# Reshaping a nanobody against a TfoX N-terminal domain

The binder covers a surface of strands and loops, lined with aromatic, aliphatic and basic side chains, on a TfoX N-terminal domain-containing protein from Euryarchaeota. Structures and binding outcomes alike are computed rather than measured.

Target: MPFYTETESQQVREKFEEIVLPWPEVTKKKMFGSPTYSARGTIFAMLVNGGIILSQLDEAQKAALLSGTDAEYFVAHGRVIKKWVLIRIQDTGEVERFIPFIEASYHRAMK

Starting nanobody: QVQLQESGGGLVQAGGSLRLSCAASGNISSIDFMGWYRQAPGKEREFVAAIAVNGWTNYADSVKGRFTISRDNAKNTVYLQMNSLKPEDTAVYYCASEDGSYWGQGTQVTVSS

Predicted complex (target, then binder):
């Protein structure tokens, strides 16, 4: 199953980019076929179908997401990838609800 | 440190098949995504296929249905099965880890018409 396609995720991508591309030192590239965003060369977010992966959250921020939303760890073959947290996004309005966490990931990448 | 070693390239006729391997060694517990890029002469390096540690896969449109990426976690090896090869698949194929921090040296695939 592909983890990113424009046909499924274009609207969320456009909304996400409207928010983050104006931020200082943000660069975009495709990594493994997915839009990936870095600050000062450190990846802070990656888009997938159905959501956003944040890669730079601290433990308190991850706990807040996991306890209060449909967010989940990126789990593989019995291995939990605790660096990556997946936020579930079904439409563009949901992107704005998670701006504080997107900003947090960005600010940690800027350090 | 992570080392990536590709193998399996070669010369093949159009319509044929090849299987590329990428063996990872070193501090491999830090690798969550692995994949393949390719670069043809005079062209920019392009994405081919990737596999995440959770089994999610992604493919470039140009290879969907023809190429299959897989992972053997016990051997820390990623495979690219390439079927129905075309001359435009001719390139050096590079194995890469997440964020582009580690790359193999590349293996040549040449597809003759």
């Amino acid at each position: 199953m592909p983890f990113y396609t424009e046909t499924e995720s274009q609207q969320v991508r456009e909304k996400f980019e409207e928010i983050v591309l104006p931020w200082p030192e943000v660069t975009k590239k495709k990594m493994f076929g997915s839009p990936t965003y870095s600050a000062r060369g450190t990846i802070f977010a990656m888009l997938v179908n159905g959501g956003i992966i944040l890669s730079q959250l601290d433990e308190a921020q991850k706990a807040a997401l996991l306890s209060g939303t449909d967010a989940e760890y990126f789990v593989a073959h019995g291995r939990v990838i605790k660096k990556w947290v997946l936020i579930r996004i079904q439409d563009t309005g949901e992107v704005e609800r998670f701006i504080p966490f997107i900003e947090a990931s960005y600010h940690r990448a800027m350090k | 440190q992570v080392q990536l070693q590709e193998s399996g390239g070669g010369l093949v006729q159009a319509g044929g098949s090849l299987r590329l391997s990428c063996a990872a060694s070193g501090n491999i517990s830090s690798i969550d995504f692995m994949g393949w890029y390719r670069q043809a002469p005079g062209k920019e390096r392009e994405f081919v296929a990737a596999i995440a540690v959770n089994g999610w896969t992604n493919y470039a449109d140009s290879v969907k249905g023809r190429f299959t990426i897989s992972r053997d976690n016990a051997k820390n090896t990623v495979y690219l099965q390439m079927n129905s090869l075309k001359p435009e698949d001719t390139a050096v194929y590079y194995c890469a880890s997440e964020d582009g921090s580690y790359w193999g040296q590349g293996t040549q695939v040449t597809v003759s018409s």

Numbering is sequential along each chain, and residues belong to the binder unless marked as the target's. CDR1, CDR2 and CDR3 are the nanobody's variable loops. Each mutant is built on and compared with the template, the best design so far.

## Isoleucine 31 to phenylalanine, alanine 50 to leucine

Ile31 in CDR1 has no steady contact, while Ala50 in CDR2 rests against target Phe32. Once both are replaced, the predicted interaction is weakened, and the starting template stays. No reliable binding arrangement emerges. Leucine may crowd Phe32, though the phenylalanine substitution could also be responsible.

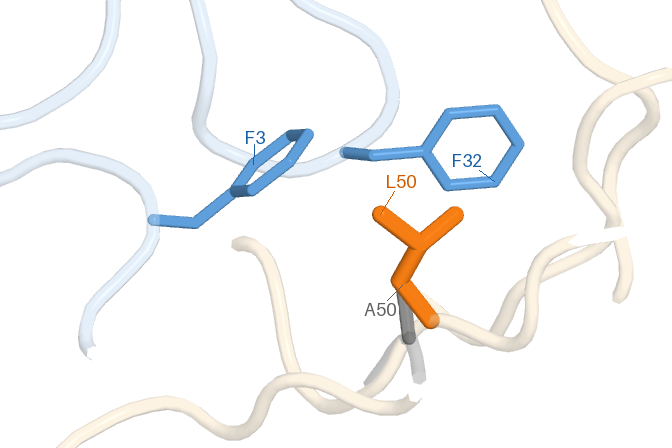
Alanine 50 to leucine beside target Phe3 and Phe32, with the old side chain gray, the new one orange and target residues blue. The close-ups each come from a single predicted structure, whose polar contacts are dashed; some don't hold up in repeat predictions, and the text doesn't count them.

## Aspartate 32 to isoleucine, glycine 100 to glutamate

Asp32 in CDR1 touches target Ile81 and hydrogen-bonds to target Trp84. Gly100 in CDR3 grazes target Met31. Following these substitutions, the target is predicted to be bound far better, and this mutant becomes the template.

Ile32 nestles among target Phe74, Ile81, Lys83 and Trp84, a largely nonpolar patch that probably suits it better than a charged group. Glu100 lies against target Met31 and forms a salt bridge with target Lys29. Nearby, Ser30 gains a backbone hydrogen bond to target Lys83. Either substitution, or both, could account for the gain.

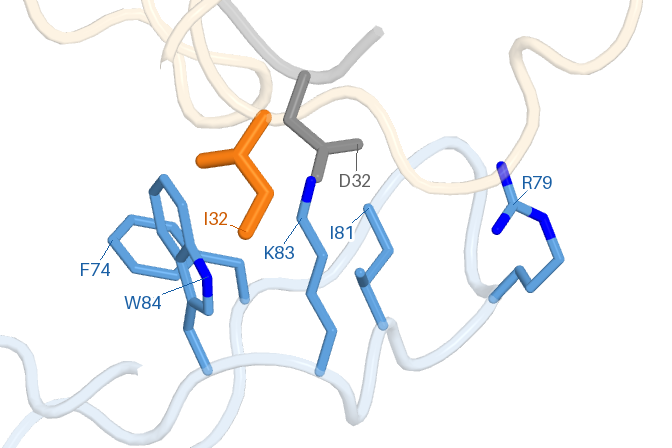
Aspartate 32 to isoleucine among target Phe74, Ile81, Lys83 and Trp84.

## Alanine 50 to isoleucine, glutamate 98 to arginine

Ala50 now touches target Phe3 and Phe32. Glu98 in CDR3 pairs with target Lys83 and leans on target Trp84. This form is predicted to grip far less tightly and is discarded. The complex cannot be modelled with confidence. Arginine would bring a positive charge toward the lysine, and isoleucine, like leucine, may be too bulky at position 50.

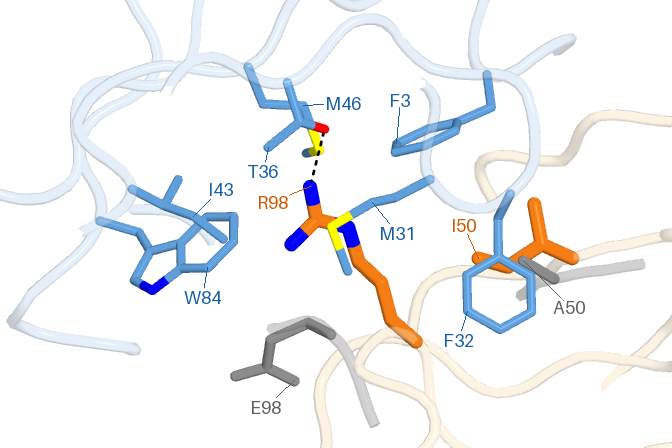
Glutamate 98 to arginine and alanine 50 to isoleucine, with target Phe3, Met31, Phe32 and Trp84.

## Serine 30 to aspartate, glutamate 100 to glutamine, serine 101 to aspartate

Ser30 in CDR1 contacts target Lys83, Glu100 contacts target Lys29 and Met31, and Ser101 in CDR3 has no steady partner. With these substitutions, the predicted interaction is strengthened, and all three pass into the new template.

Asp30 keeps the backbone hydrogen bond to target Lys83 and also touches target Ile81. Its charge may suit this basic neighborhood, although it forms no salt bridge. Gln100 stays on target Met31 but gives up the bridge to Lys29, which therefore appears dispensable. Asp101 makes no lasting contact, and the individual contributions are unresolved.

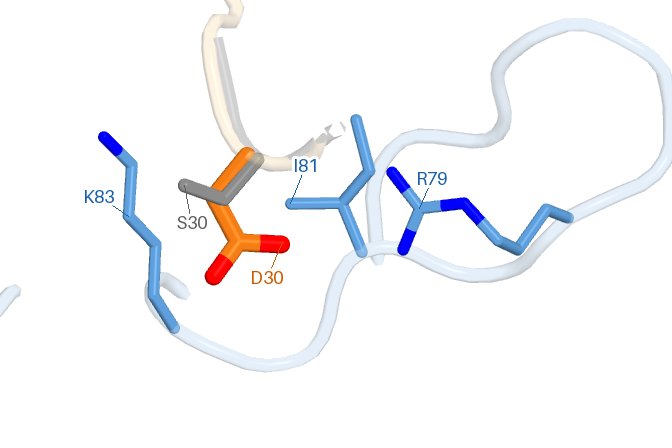
Serine 30 to aspartate near target Arg79, Ile81 and Lys83.

## Glycine 35 to serine, valine 53 to alanine, glutamate 98 to glutamine

Gly35 in CDR1 brushes target Phe32, and Val53 in CDR2 meets target Phe74 and Ala76. Glu98 contacts target Met31, Lys83 and Trp84. After these changes, the target is expected to be bound far worse, so the template stands. Placement of the binder becomes uncertain. Crowding at 35, reduced packing at 53 and loss of charge at 98 are all plausible causes.

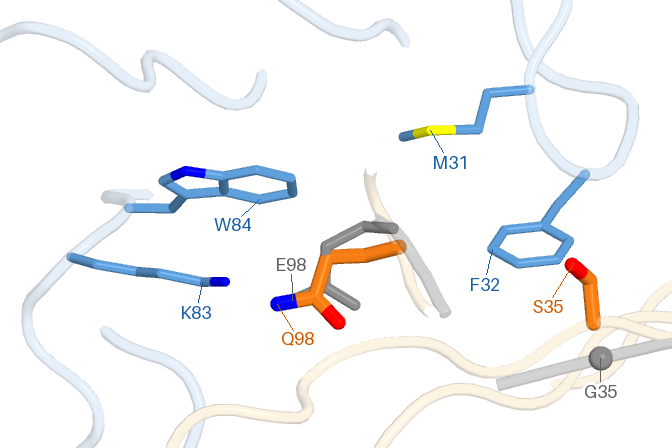
Glutamate 98 to glutamine and glycine 35 to serine, laid onto the template's pose, with target Met31, Phe32, Lys83 and Trp84.

## Serine 29 to tryptophan, asparagine 58 to tryptophan

Ser29 in CDR1 makes a backbone hydrogen bond with target Arg79. Asn58 in CDR2 hydrogen-bonds to the backbone of target Phe3, Tyr4 and Phe32. The double tryptophan form has a far looser predicted grip and is dropped. No dependable complex is found, perhaps because large rings disrupt these close polar contacts.

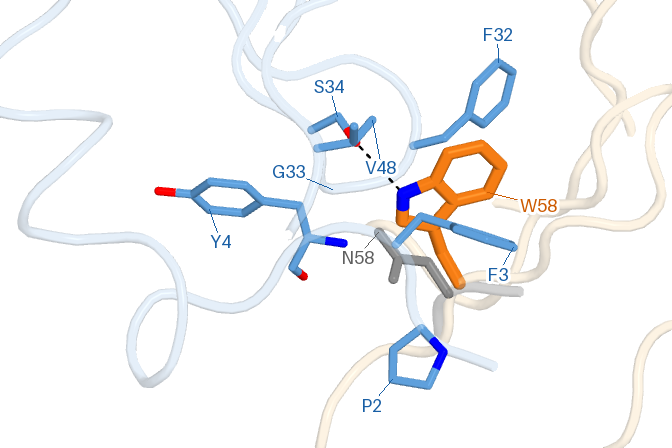
Asparagine 58 to tryptophan beside target Phe3, Tyr4 and Phe32.

## Tryptophan 56 to leucine, alanine 96 to phenylalanine

Trp56 in CDR2 spans target Phe3, Val48 and Phe74, while Ala96 in CDR3 touches target Phe32. Once both are exchanged, the predicted interaction is severely undermined, and the template is kept. The binder has no convincing position. Leucine may cover too little surface, and phenylalanine may occupy space that target Phe32 needs.

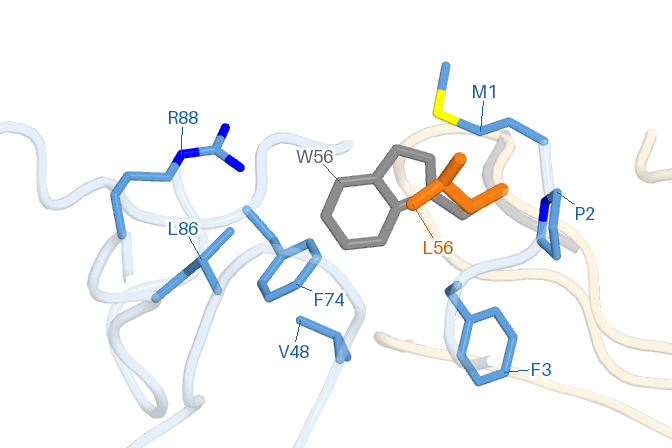
Tryptophan 56 to leucine, laid onto the template's pose, with target Phe3, Val48 and Phe74.

## Serine 29 to isoleucine, isoleucine 32 to glutamine

Ser29 bonds to target Arg79, and Ile32 sits among target Phe74, Ile81, Lys83 and Trp84. Following these substitutions, predicted binding is far worse, and neither is retained.

Ile29 only skims target Arg79, without the hydrogen bond. Gln32 keeps target Ile81 and Trp84 but loses the other partners, and Asp30 loses its bond to target Lys83. A polar amide probably fits this patch less well than isoleucine.

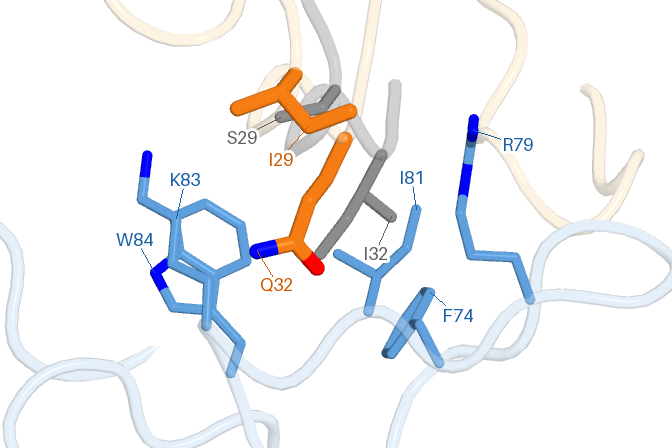
Isoleucine 32 to glutamine and serine 29 to isoleucine, with target Phe74, Arg79, Ile81 and Trp84.

## Aspartate 30 to serine, isoleucine 32 to aspartate, valine 53 to isoleucine

Asp30 and Ile32 share target Ile81 and Lys83, while Val53 touches target Phe74 and Ala76. This form is modelled as gripping far less tightly and is set aside. No trustworthy arrangement appears. Restoring the original CDR1 probably sacrifices nonpolar packing, but the starting design docks with that loop, so Ile53 may contribute too.

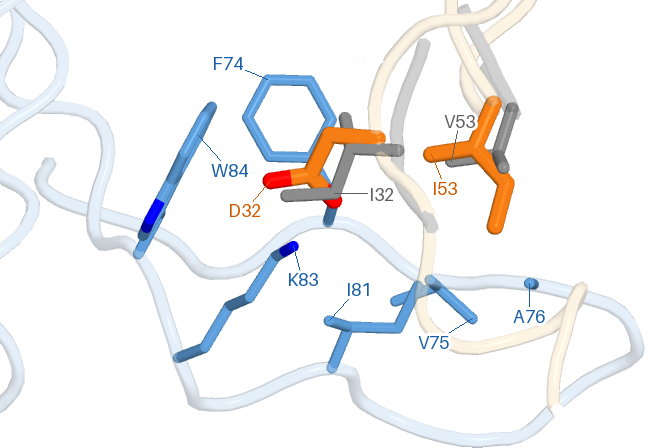
Isoleucine 32 to aspartate and valine 53 to isoleucine, laid onto the template's pose, with target Phe74, Ala76, Ile81 and Trp84.

## Serine 29 to alanine, asparagine 58 to arginine

Ser29 bonds to target Arg79, and Asn58 to the backbone of target Phe3, Tyr4 and Phe32. With both replaced, the computed interaction is greatly weakened, leaving the template in place.

Ala29 preserves the backbone bond. Arg58 bonds to the backbone of target Tyr4, Phe32 and Gly33, but no longer Phe3. Asp30's bond moves from target Lys83 to Trp84, and Ile32 leaves that lysine. The longer arginine may shift the binder enough to disturb CDR1.

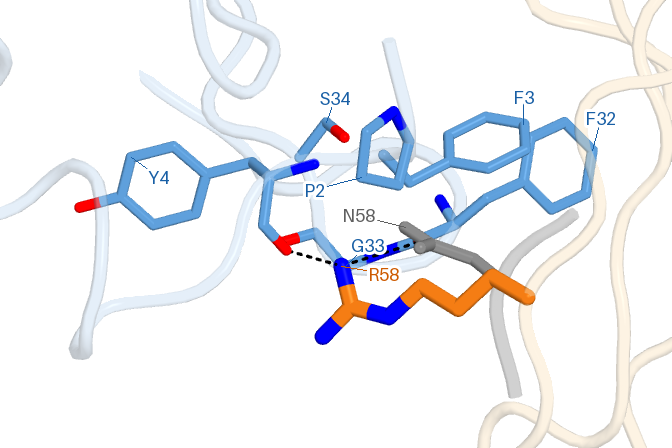
Asparagine 58 to arginine beside target Phe3, Tyr4, Phe32 and Gly33.

## Serine 29 to threonine, glycine 35 to alanine

Ser29 meets target Arg79, and Gly35 lies just within reach of target Phe32. After these substitutions, the target is predicted to be bound far worse, and the template remains. Each adds only a methyl group, yet the modelled complex becomes unreliable, suggesting little spare room at one or both sites.

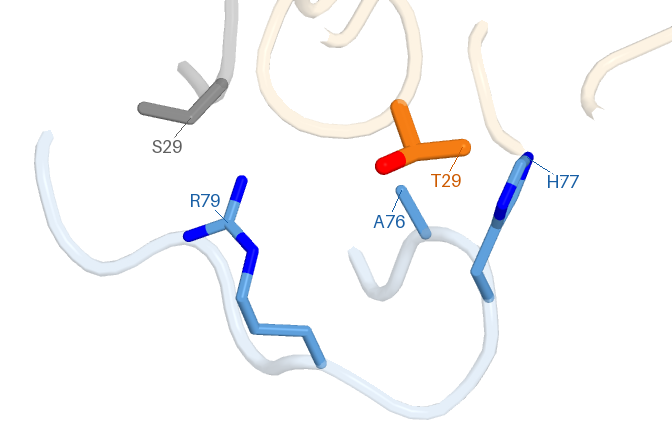
Serine 29 to threonine, laid onto the template's pose, near target Ala76, His77 and Arg79.

## Aspartate 30 to glycine, glutamate 98 to leucine

Asp30 touches target Ile81 and Lys83. Glu98 bridges to the same lysine and rests on target Met31 and Trp84. This form is expected to grip less tightly and is not adopted.

Leu98 extends its packing to target Phe32, Ile43 and Met46, while Asp99 takes over the salt bridge. Gly30 makes a backbone bond to target Trp84 instead of Lys83, and Ile32, Phe33 and Gln100 each lose packing. The added nonpolar contact apparently fails to offset these losses.

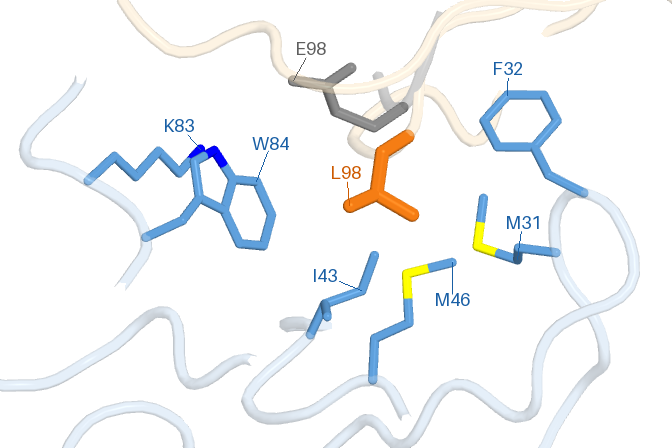
Glutamate 98 to leucine among target Met31, Phe32, Ile43, Met46, Lys83 and Trp84.

## Asparagine 54 to glycine, glutamate 98 to aspartate, glutamine 100 to aspartate

Asn54 in CDR2 touches target Phe74, while Glu98 and Gln100 both reach target Met31. Once these are replaced, the predicted interaction is sharply undermined, and the template is unchanged.

Asp98 keeps the salt bridge to target Lys83, but neither aspartate reaches Met31. Gly54 loses contact, and Trp56 slips off target Val48 and Phe74. Side-chain length seems to matter as well as charge.

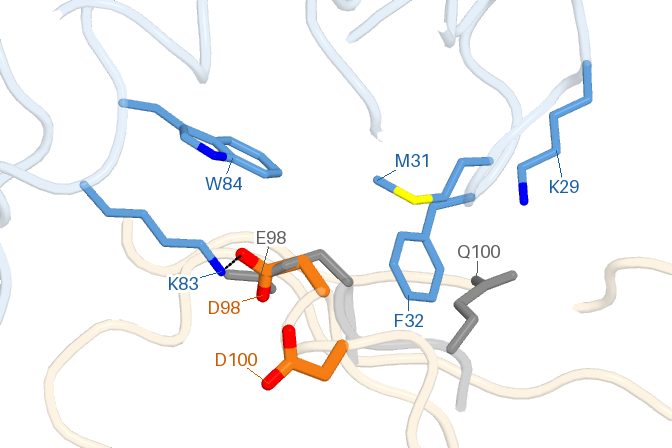
Glutamate 98 to aspartate and glutamine 100 to aspartate, with target Lys29, Met31, Lys83 and Trp84.

## Aspartate 30 to serine, isoleucine 32 to tyrosine

Both original residues touch target Ile81 and Lys83, and Ile32 also meets target Phe74 and Trp84. Following the substitutions, computed binding is far worse, and the mutant is discarded.

Ser30 has no steady contact, Tyr32 misses target Phe74, and Asn58 loses its bonds to target Phe3 and Tyr4. Because serine is tolerated at 30 in earlier templates, the bulky ring is the likelier cause.

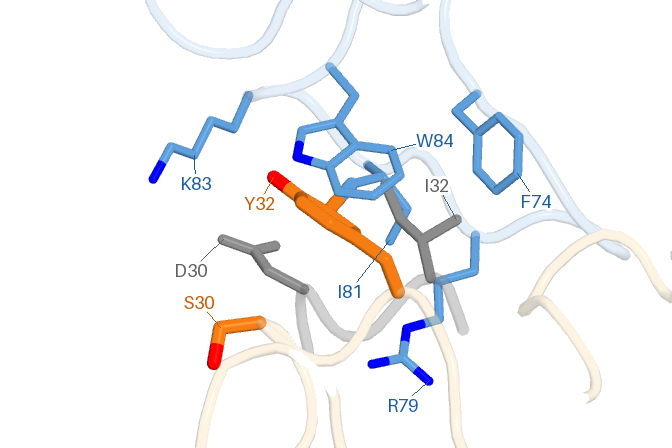
Isoleucine 32 to tyrosine and aspartate 30 to serine, with target Phe74, Ile81, Lys83 and Trp84.

## Alanine 52, asparagine 54 and glutamine 100 to glycine

Ala52 in CDR2 has no steady partner, Asn54 touches target Phe74, and Gln100 touches target Met31. The triple glycine form is predicted to hold far less tightly and is dropped.

The glycines graze the target at most. Trp56 picks up target Met1 and Pro2, but Ile32 loses target Lys83 and Phe33 loses target Trp84. Lost packing and more flexible loops may both contribute.

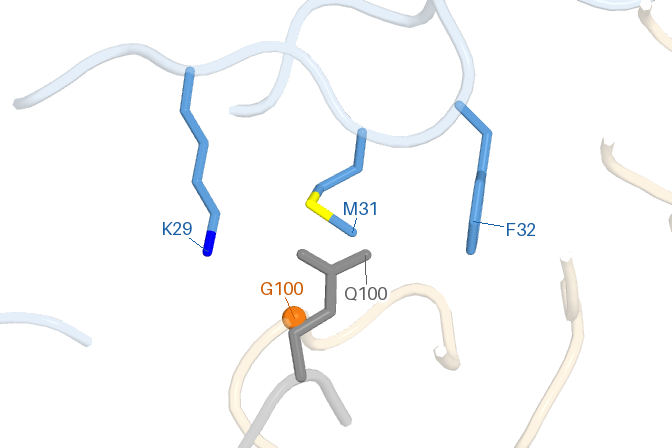
Glutamine 100 to glycine near target Lys29, Met31 and Phe32.

## Aspartate 30 to serine, asparagine 54 to glycine, glutamine 100 to glycine

Asp30 contacts target Ile81 and Lys83, Asn54 target Phe74, and Gln100 target Met31. With these substitutions, the predicted interaction is greatly weakened, and the template stays. No firm docking position emerges, perhaps because all three loops give up contact together.

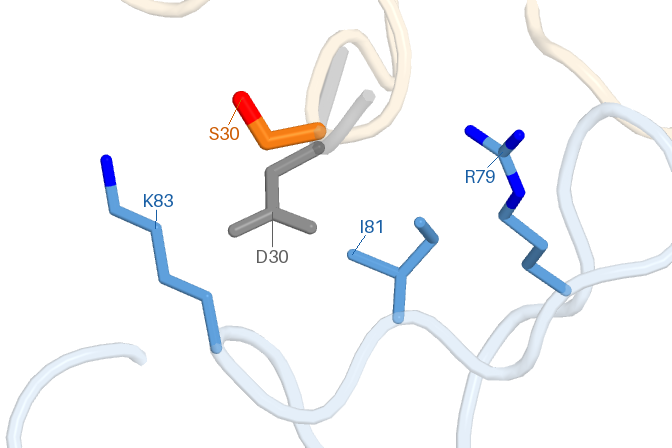
Aspartate 30 to serine near target Arg79, Ile81 and Lys83.

## Serine 29 to aspartate, asparagine 58 to aspartate, glutamine 100 to leucine

Ser29 bonds to target Arg79, Asn58 bonds to the target backbone, and Gln100 lies on target Met31. After these changes, the target is expected to be bound far worse, so none is kept. The complex is too uncertain to reveal contacts. Aspartate matches asparagine in size but cannot donate side-chain hydrogen bonds, a possible liability at 58.

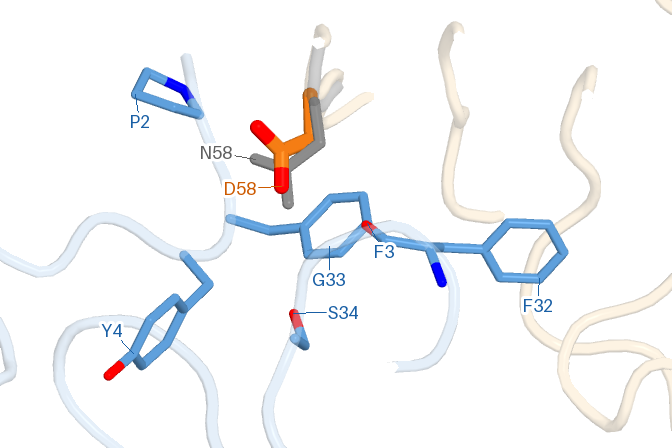
Asparagine 58 to aspartate, laid onto the template's pose, beside target Phe3, Tyr4 and Phe32.

## Serine 29 to aspartate, asparagine 58 to aspartate

The same hydrogen-bonding residues change, this time with Gln100 intact. This form is predicted to grip far less tightly than the template and is also set aside. Again no credible complex appears, so the aspartates suffice for the loss without Leu100, although their separate effects are unknown.

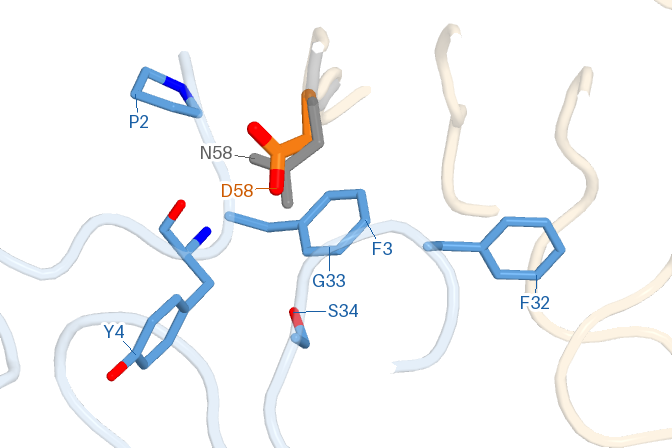
Asparagine 58 to aspartate, laid onto the template's pose, with target Phe3, Tyr4, Phe32 and Gly33.

## The resulting design

The best design carries serine 30 to aspartate, aspartate 32 to isoleucine, glycine 100 to glutamine and serine 101 to aspartate. Its interface is modelled with confidence, and it is predicted to bind far better than the starting nanobody.

Final nanobody: QVQLQESGGGLVQAGGSLRLSCAASGNISDIIFMGWYRQAPGKEREFVAAIAVNGWTNYADSVKGRFTISRDNAKNTVYLQMNSLKPEDTAVYYCASEDQDYWGQGTQVTVSS

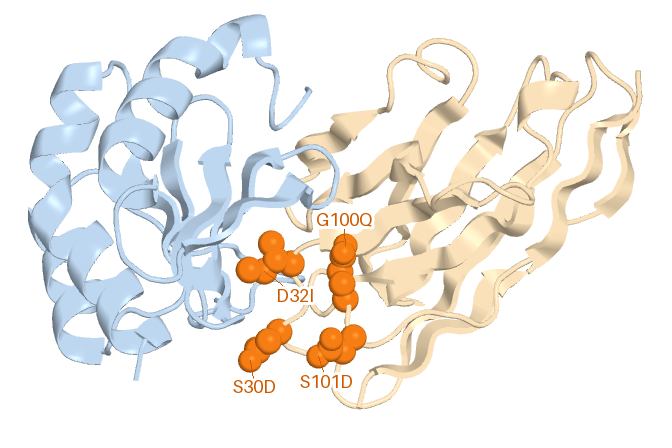
The whole final complex, with the target pale blue, the binder pale orange and side chains that differ from the start as orange spheres.

## What this target wants from a binder

Because substitutions are made in groups, preferences at single positions are inferences. The predictions favor a compact nonpolar isoleucine at 32, against target Phe74, Ile81 and Trp84, flanked by a small serine at 29 and an aspartate at 30.

Around target Phe32, they favor small residues (Gly35, Ala50 and Ala96) alongside the aromatic Phe33 and framework Tyr37 and Phe47, which are never varied. In CDR2, Val53, Asn54 and the broad ring of Trp56 cover target Phe74, while the amide of Asn58 bonds to the target backbone. In CDR3, glutamate at 98 combines a charge for target Lys83 with enough length to reach Met31, which glutamine at 100 also touches.

The predictions argue against added bulk around target Phe32, polar or aromatic residues at 32, replacement of Ser29, Asn58 or Glu98, and shortening the side chains at 54 and 100.